# Mutating an antibody against the CBM21 domain of glucoamylase

The target was the CBM21 domain of Rhizopus oryzae glucoamylase 1: ASIPSSASVQLDSYNYDGSTFSGKIYVKNIAYSKKVTVIYADGSDNWNNNGNTIAASYSAPISGSNYEYWTFSASINGIKEFYIKYEVSGKTYYDNNNSANYQVS

The starting antibody Fv, its heavy and light chains each numbered sequentially, was: VH: QVQLVQSGAEVKKPGASVKVSCKASGYTFTDYILNWVRQATGQGLEWMGWMDPGDGDTGYAQKFQGRVTMTRNTSISTAYMELSSLRSEDTAVYYCARQELSITYIPSVPFGVWGQGTTVTVSS VL: QSVLTQPPSVSAAPGQKVTISCSGSSSNFGKLYVYWYQQLPGTAPKLLIYSNNKRPSGIPDRFSGSKSGTSATLGITGLQTGDEADYYCGTDSDSLEEVAVFGGGTKLTVL

Structure prediction before any mutation:
């Protein structure tokens, strides 16, 4: 994907090779303290409230914009779909691909 | 030259509302988040909230949640802060400040350009 | 939430050096970046130091910042009467609820 025009969080890209799930996320630099979480359903489409999250980490600024890259990587034994949650400055933002979530083939 | 020019001083009674404007020039208004910070007489700086002129999104300090609204009009590059249900403790100078873009590998958000301030006096 | 503590005032003669301290109550203070703002009488704050020790363009090198342990320091050498101002430290907030935290300010008097 390309840098967002307004969304506070948006997936750039992901990869899943059957064991390693990784990707890059556009995050608007609203404040220093941020929490960015990938929330996923396993291969059986179960979301498991406590077990199916991946923390993303700050990676780099994007020059000339108020966006930055965050990245994630995890060993996952099956994933069917996911969305992204971004917490900052008392606000919570989601990228759920217009309610479709991101489908992992 | 980058500048933020604010509206003039206001005198209000308790219970009223005030709306302060902040006109930006010399840069692309929608590229930078604006913050509002106030300073009571003889006291320090207090962060009130942020507003992204690109989409109008906002976040407010909990102390002001429910009483403050931050908006903008992109066609005239102007941001607004409105504070309602005023009380004497709201007497302060109100500043808009531009949040700088990060150009290093540090996601810090310094306020590099400030408006001249707007004095709001709430007297009974 | 962090509380940033500064001395209420400092003074020194023209040409001398002064330091202004800023200490944080949060255990995360050592990982936070410190900013310094100068506020001349009757004017808006001006960013003086960011990211602990970096100066924006146009700020002379007689202004310096440092951070050691749980304390940060603004140093001013070659004091001038025009440096008489209030000086505020600030940090990015370590809370997901806020953006910025400011110290109470230090009044510098040049005698």
């Amino acid at each position: 994907a390309s840098i967002p025009s307004s969304a506070s969080v948006q997936l750039d890209s992901y990869n899943y090779d059957g064991s390693t799930f990784s990707g890059k996320i556009y995050v608007k630099n609203i404040a220093y303290s941020k929490k960015v979480t990938v929330i996923y359903a396993d291969g059986s489409d179960n979301w498991n409230n406590n077990g199916n999250t991946i923390a993303a980490s700050y990676s780099a600024p994007i020059s000339g914009s108020n966006y930055e890259y965050w990245t994630f990587s995890a060993s996952i034994n099956g994933i069917k779909e996911f969305y992204i949650k971004y917490e900052v400055s008392g606000k919570t933002y989601y990228d759920n691909n217009n309610s479709a979530n991101y489908q992992v083939s | 030259q980058v500048q933020l020019v604010q509206s003039g001083a206001e005198v209000k009674k308790p219970g009223a509302s005030v709306k302060v404007s902040c006109k930006a020039s010399g840069y692309t208004f929608t590229d930078y988040i604006l913050n509002w910070v106030r300073q009571a007489t003889g006291q320090g700086l207090e962060w009130m909230g942020w507003m992204d002129p690109g989409d109008g999104d906002t976040g407010y300090a909990q102390k002001f949640q429910g009483r403050v609204t931050m908006t903008r009009n992109t066609s005239i590059s102007t941001a607004y802060m409105e504070l309602s249900s005023l009380r004497s403790e709201d007497t302060a100078v109100y500043y808009c400040a531009r949040q700088e873009l990060s150009i290093t590998y540090i996601p810090s958000v310094p306020f590099g350009v400030w408006g001249q301030g707007t004095t709001v006096t709430v007297s009974s | 939430q962090s509380v940033l503590t500064q001395p209420p005032s400092v003074s020194a003669a023209p040409g001398q050096k002064v330091t202004i301290s800023c200490s944080g109550s949060s255990s995360n203070f050592g990982k936070l970046y410190v900013y310094w703002y100068q506020q001349l009488p009757g004017t808006a704050p001006k960013l003086l130091i960011y990211s602990n020790n970096k100066r924006p363009s146009g700020i002379p090198d007689r202004f310096s910042g440092s951070k050691s342990g749980t304390s940060a320091t603004l140093g001013i050498t070659g004091l001038q009467t025009g440096d008489e101002a209030d000086y505020y430290c600030g940090t990015d907030s370590d809370s997901l609820e806020e953006v910025a935290v400011f110290g109470g300010g230090t009044k510098l008097t040049v005698l």

Every structure here, and every gain, loss or tie in binding, was computed rather than measured.

Round 1. Light E97T replaced a CDR-L3 glutamate that only grazed target Ser89 and Gly90. What it did, basically, was leave predicted binding as it was, so the starting design remained the running best. Threonine grazed the same pair, and heavy Asp52 stopped packing against target Lys28. The charge at light position 97 seemed to matter little.

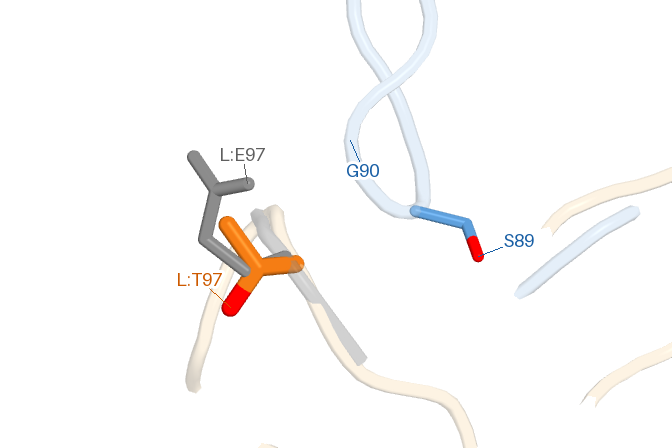
Light E97T near target Ser89 and Gly90, with the old side chain gray, the new one orange and target residues blue. Each close-up shows one of several predicted models, with close polar atoms joined by dashes; the discussion ignores those that don't recur across predictions.

Round 2. Light D94S changed a CDR-L3 aspartate in faint contact with target Ser33. In the model, it made the binder stickier toward the target, and it was carried forward. Serine touched Ser33 just as faintly, and heavy Asp52 lost its packing on target Lys28. Shedding a charge at the rim may have helped, but the contacts did not explain the gain.

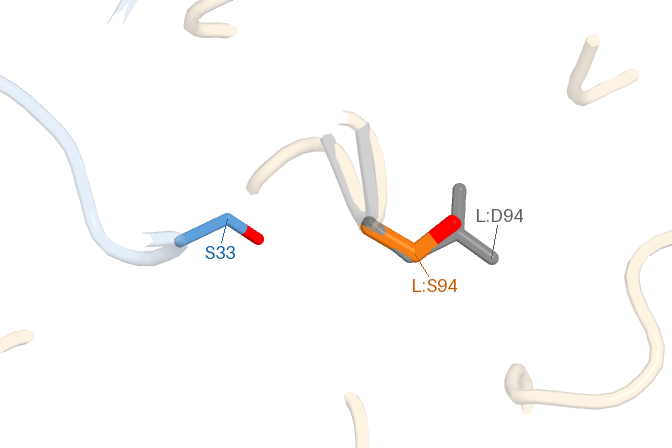
Light D94S beside target Ser33.

Round 3. Heavy S102Q/light S94D replaced a CDR-H3 serine hydrogen-bonded to target Asn29 and restored the aspartate near target Ser33. Binding-wise, the variant was predicted to be about unchanged, and it was set aside. The longer glutamine bonded to target Asn29 and Tyr58 and packed against Pro61, while heavy Tyr105 lost its packing there and heavy Pro107 its backbone bond to Asn29. Gains and losses may have cancelled.

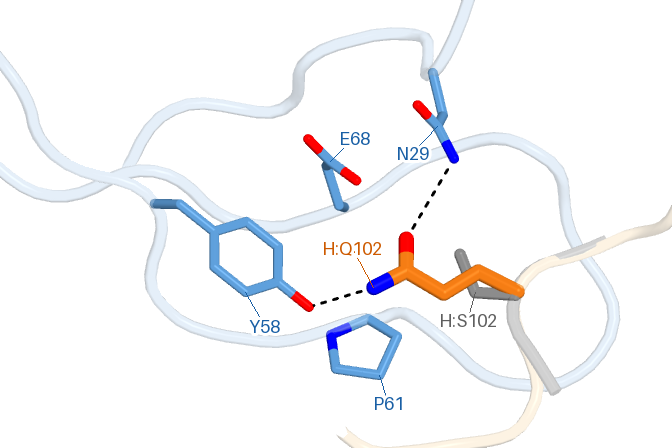
Heavy S102Q with target Asn29, Tyr58, Pro61 and Glu68.

Round 4. Heavy S108H enlarged a CDR-H3 serine that brushed target Asn29 and Tyr32. Its effect, basically, was a slight boost in predicted binding, and it joined the running best. Histidine merely brushed Asn29, and heavy Tyr105 stopped packing against target Pro61, so the small gain had no evident source in the contacts.

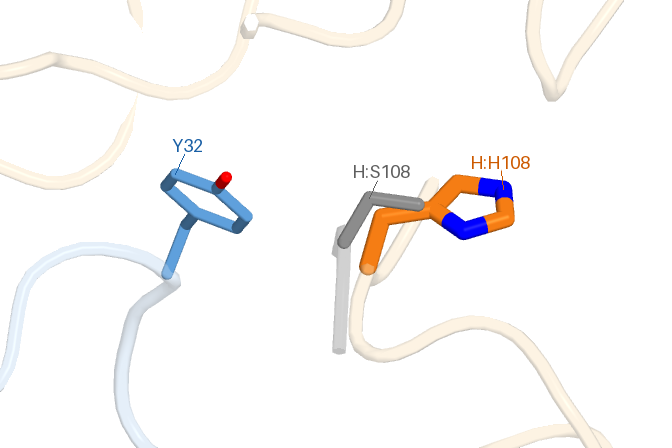
Heavy S108H beside target Tyr32.

Round 5. Heavy T104G/light S95T altered residues that skimmed target Pro61 and Ser33, respectively. The pair left the modelled binder about as sticky as the running best and was not kept. Heavy Gly104 and Ser102 made backbone hydrogen bonds to target Ser63 and Gly64, and heavy His108 settled against target Ala31 and Tyr32. Light Thr95 still skimmed Ser33, to which light Ser94 lost a backbone bond. Glycine's flexibility may have offset the added contacts.

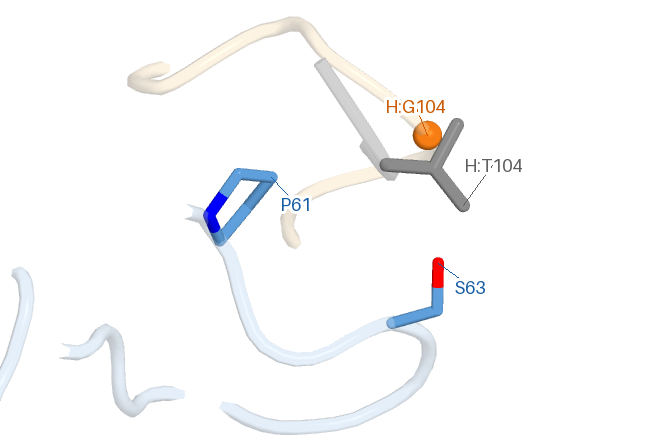
Heavy T104G with target Pro61 and Ser63.

Round 6. Heavy H108I/light D92N changed the histidine near target Asn29 and a CDR-L3 aspartate resting on target Tyr32. For predicted binding, this variant was severely impaired, and it was dropped. It could not be placed reliably on the target. A branched side chain or a lost charge might have disturbed the loops around Tyr32, but neither mutation was tested alone.

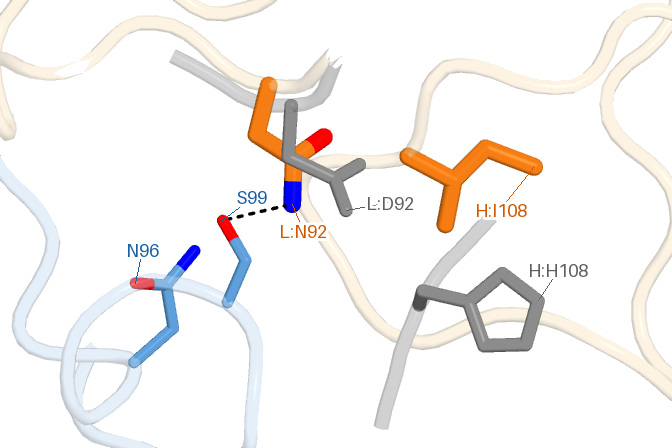
Heavy H108I/light D92N with target Asn96 and Ser99, the old binder laid onto the new pose.

Round 7. Heavy Q99L/P107W replaced two CDR-H3 residues: a glutamine bonded to the backbone of target Asn29 and Ile30, and a proline lying against target Tyr32 and Tyr58. What the pair did was cut predicted binding sharply, and the running best stood. No trustworthy bound structure emerged. Leucine cannot make side-chain hydrogen bonds, and tryptophan adds bulk while removing proline's backbone restraint, so either could have been responsible.

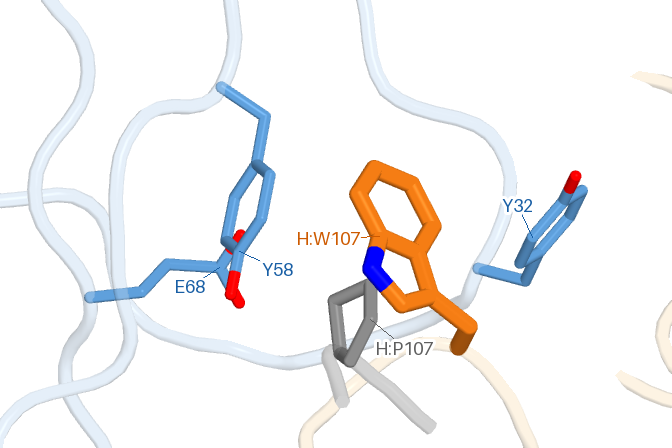
Heavy P107W with target Tyr32, Tyr58 and Glu68.

Round 8. Heavy T104S trimmed a methyl group from the threonine skimming target Pro61. In the prediction, the binder was scarcely more or less sticky, so the threonine stayed. Serine made a backbone hydrogen bond to target Tyr58. Heavy Ile106 replaced heavy Pro107 and light Tyr33 against target Tyr32, Pro107 met target Glu68, and heavy Ser102 lost its bond to target Asn29. The loop seemed to swap one set of contacts for a comparable one.

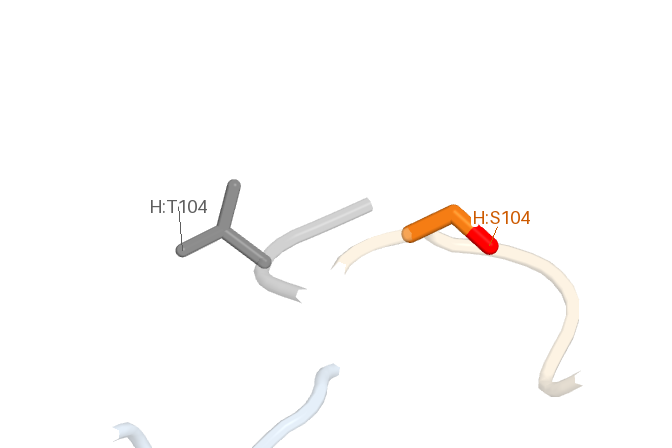
Heavy T104S, with the old binder laid onto the new pose and no target residue close enough to draw.

Round 9. Light A100N changed a CDR-L3 alanine that had no consistent contact with the target. Binding-wise, the variant was computed to be far weaker, and it was discarded. Its position on the target became uncertain. The larger, polar asparagine may have disrupted the antibody's own packing, which holds the binding loops in shape.

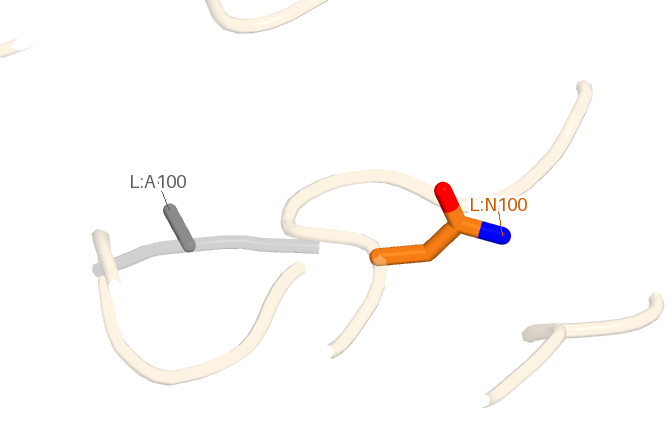
Light A100N, with the old binder overlaid on the new pose and no target residue within drawing range.

Round 10. Heavy I103E put a charge on a CDR-H3 position that grazed target Pro61. Basically, it left expected binding where it was and was not adopted. Glutamate found no lasting partner. Heavy Pro107 traded target Tyr32 for Glu68, and hydrogen bonds from heavy Ser102 to target Asn29 and from the light Lys31 backbone to Tyr32 disappeared. The position probably faced solvent, where charge is easily accommodated.

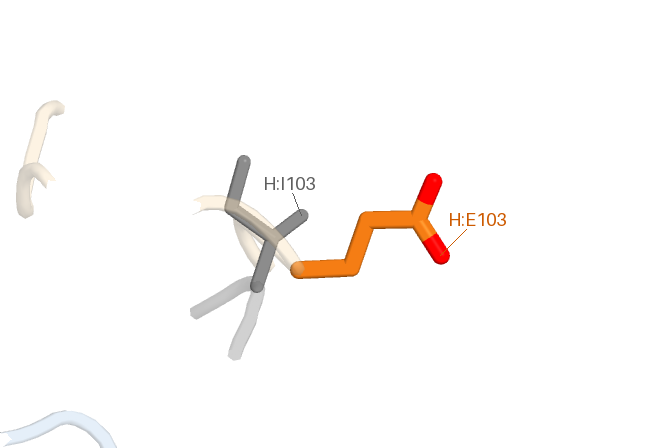
Heavy I103E, with no target residue close enough to draw.

Round 11. Heavy Q99R/T104S changed the glutamine bonded to the backbone of target Asn29 and Ile30, along with the threonine near target Pro61. The pair rendered the modelled binder stickier, and both mutations entered the running best. Arginine hydrogen-bonded to the backbone and side chain of Asn29, while heavy Ser102 lost its bond to that residue and heavy Ser104 only grazed Pro61. Since T104S alone had been neutral, arginine was the likelier cause, perhaps through its long reach and several hydrogen-bond donors.

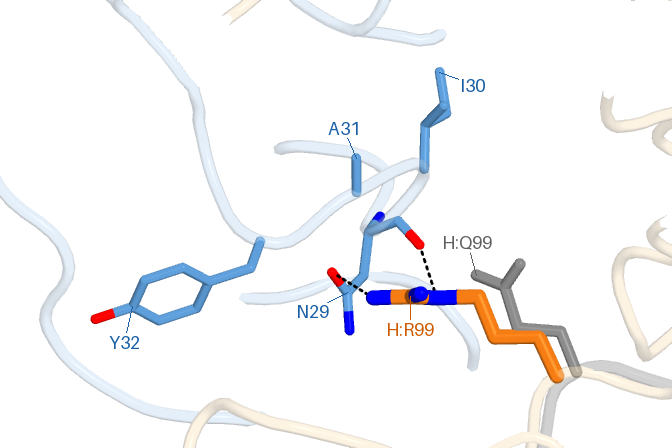
Heavy Q99R with target Asn29, Ile30, Ala31 and Tyr32.

Round 12. Light E97D shortened the glutamate at the edge of target Ser89 and Gly90. In terms of predicted binding, the variant was essentially unchanged, and the glutamate stayed. Aspartate made the same marginal contacts, suggesting, as threonine had, that little depended on this side chain.

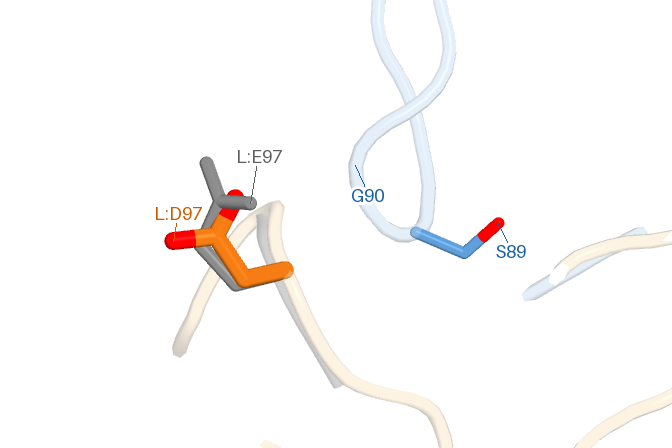
Light E97D near target Ser89 and Gly90.

Round 13. Heavy S102Q/light E97D combined that same shortening with a change to the serine that now loosely bordered target Asn29, Pro61 and Ser63 through Ser65. What this did, basically, was leave computed binding level, and neither mutation was kept. Glutamine packed against Pro61 and hydrogen-bonded to target Glu68, while light Asp97 still grazed target Ser89 and Gly90. An exposed hydrogen bond competes with water, which may be why it added so little.

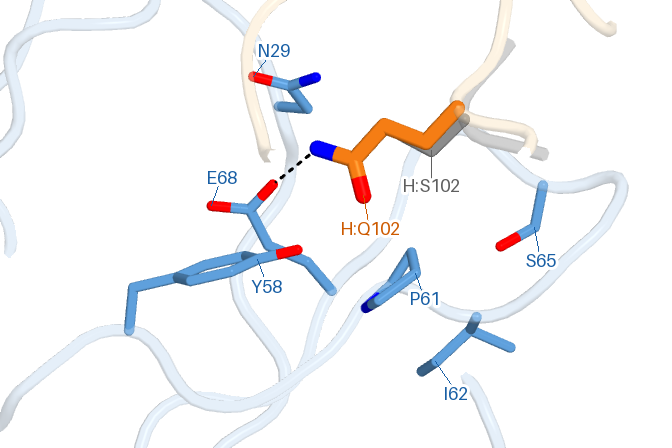
Heavy S102Q with target Asn29, Tyr58, Pro61, Ile62, Ser65 and Glu68.

Round 14. Light S93W replaced a CDR-L3 serine that made a backbone hydrogen bond to target Ser33. In the model, it made the binder far less sticky, and it was rejected. The backbone bond survived, heavy Ile33 gained packing on target Asn66, and light Asp92 bonded to the backbone of target Tyr32. These contacts did not account for the loss, though the bulky ring may have strained the loop.

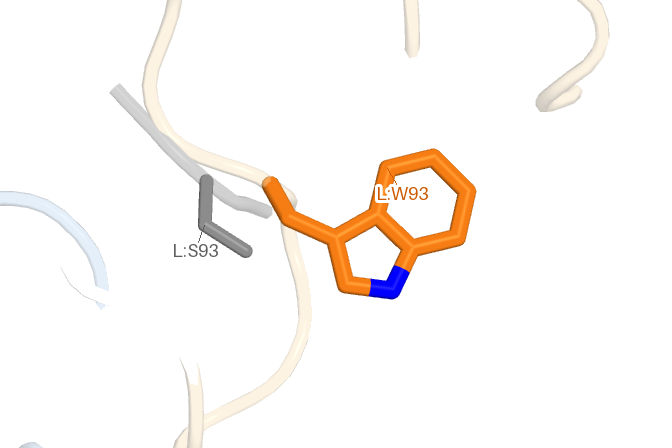
Light S93W, with no target residue near enough to show.

Round 15. Heavy G54A/S102Q changed a CDR-H2 glycine with no stable target contact and the serine bordering target Asn29 and Pro61. Binding-wise, the prediction was that the variant was probably impaired, so the running best held. Alanine brushed target Ser5, and glutamine again engaged target Pro61 and Glu68. Heavy Ile33 and Arg99 added packing on target Asn66 and Ile30, respectively. Earlier S102Q variants had been neutral, so suspicion fell tentatively on losing glycine's backbone freedom.

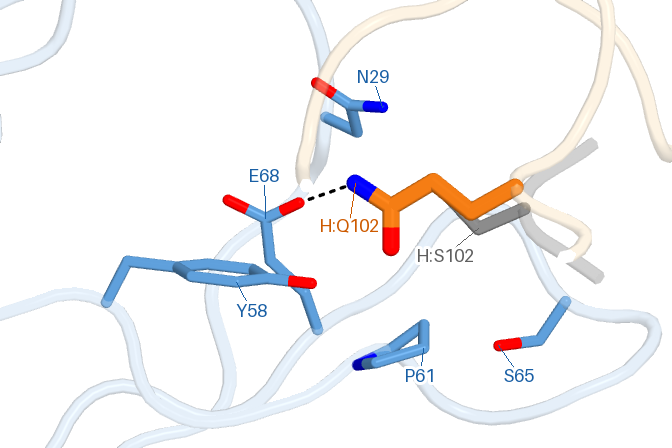
Heavy S102Q among target Asn29, Tyr58, Pro61, Ser65 and Glu68.

Round 16. Heavy I33F/I103D replaced a CDR-H1 isoleucine lying against target Lys28 and Ile30 and a CDR-H3 isoleucine without a steady partner. The net effect was to leave predicted binding much as it was, and both isoleucines stayed. Phenylalanine extended the packing to target Asn29 and Asn66, and aspartate met target Ser63. Heavy Asp31 gained a backbone bond to Asn66, and heavy Arg99 swapped the Asn29 side chain for the Ile30 backbone. Heavy Pro107, however, came off target Tyr32 and Tyr58, possibly cancelling any benefit.

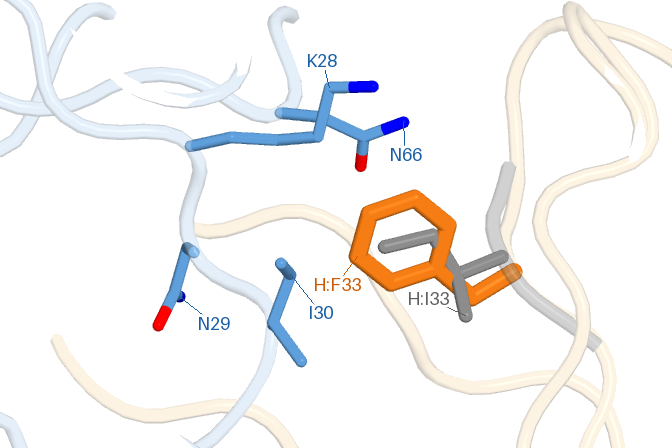
Heavy I33F with target Lys28, Asn29, Ile30 and Asn66.

Round 17. Heavy D57F/light D92I replaced two aspartates. The heavy one formed a salt bridge with target Lys91 and both bonded to and packed against target Tyr93, while the light one rested on target Tyr32. The pair left the binder much less sticky in the prediction and was dropped. No dependable binding arrangement was found. Losing the salt bridge was a plausible cause, but light Asp92 had also been replaced in round 6, so either site could have mattered.

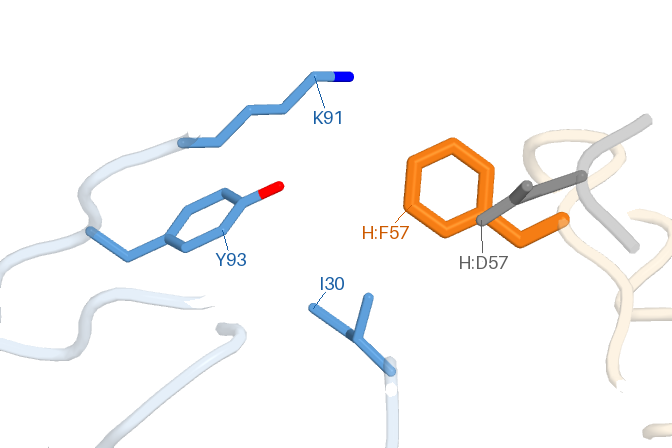
Heavy D57F with target Ile30, Lys91 and Tyr93, the old binder laid onto the new pose.

Round 18. Light L96K changed a CDR-L3 leucine nestled against target Ser33, Lys34, Lys35 and Glu87, its backbone bonded to that of target Ser89 and Gly90. Binding-wise, the variant was predicted to be impaired, and the leucine stayed. Lysine kept the backbone bonds but lost the packing on Lys34 and Glu87. Light Ser93 lost its bond to Ser33, while heavy Trp50 gained packing on Ser89. A positive charge beside two target lysines was probably a poor substitute for a hydrophobic side chain.

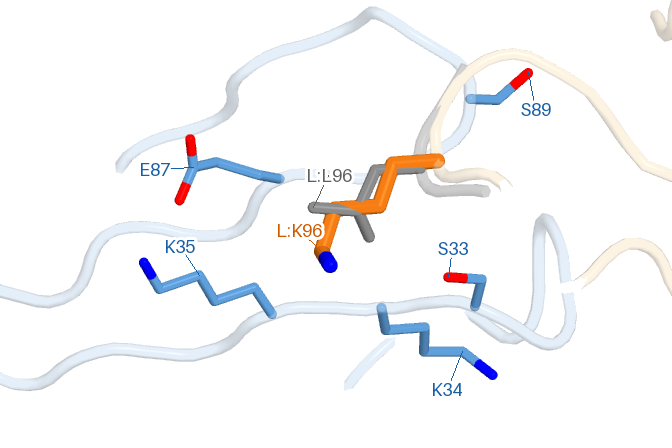
Light L96K with target Ser33, Lys34, Lys35, Glu87 and Ser89.

The best design overall carried light D94S and heavy Q99R/T104S/S108H. It was predicted to bind far better than the starting antibody, with moderate confidence in the modelled interface. Its sequence was: VH: QVQLVQSGAEVKKPGASVKVSCKASGYTFTDYILNWVRQATGQGLEWMGWMDPGDGDTGYAQKFQGRVTMTRNTSISTAYMELSSLRSEDTAVYYCARRELSISYIPHVPFGVWGQGTTVTVSS VL: QSVLTQPPSVSAAPGQKVTISCSGSSSNFGKLYVYWYQQLPGTAPKLLIYSNNKRPSGIPDRFSGSKSGTSATLGITGLQTGDEADYYCGTDSSSLEEVAVFGGGTKLTVL

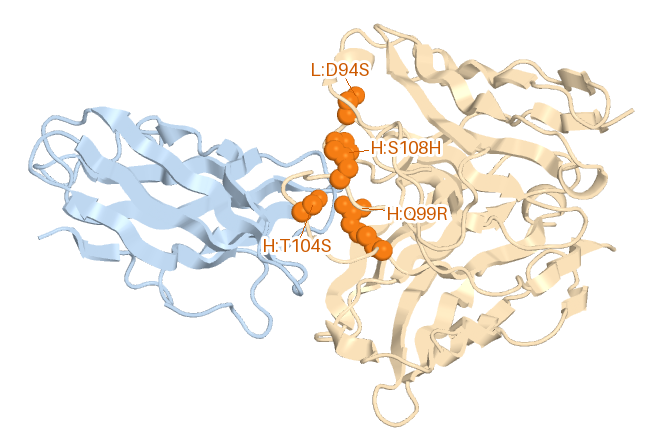
The whole final complex, with the target pale blue, the binder pale orange and side chains that differ from the start as orange spheres.

For this target, the predictions favored a binder that met exposed lysines with acids: heavy Asp52 and Asp55 at target Lys28, and heavy Asp57 at target Lys91 and Tyr93. Hydrophobic side chains covered the neighboring surface, with heavy Ile33 and Trp50 on target Ile30 and light Val99 on target Ala31. Heavy Pro107 and His108 joined light Leu32 and Asp92 around target Tyr32, while heavy Leu101 and Tyr105 lay along the target stretch from Ala60 to Asn66. Many of these positions were never varied alone, so their roles were inferred from the modelled structure.

Among the positions tested, the predictions favored a long hydrogen-bond donor, arginine, at heavy 99 facing target Asn29. They also preferred serine to aspartate at light 94, leucine to lysine at light 96 and, slightly, histidine to serine at heavy 108. Light 97 and heavy 103 and 104 tolerated change, and extra contacts from heavy 102 brought no clear benefit. The predictions argued against bulk at light 93, asparagine at light 100 and, less certainly, replacing heavy Gly54. They also favored leaving heavy Asp57, heavy Pro107 and light Asp92 alone, since every paired mutation that removed one of them fared far worse.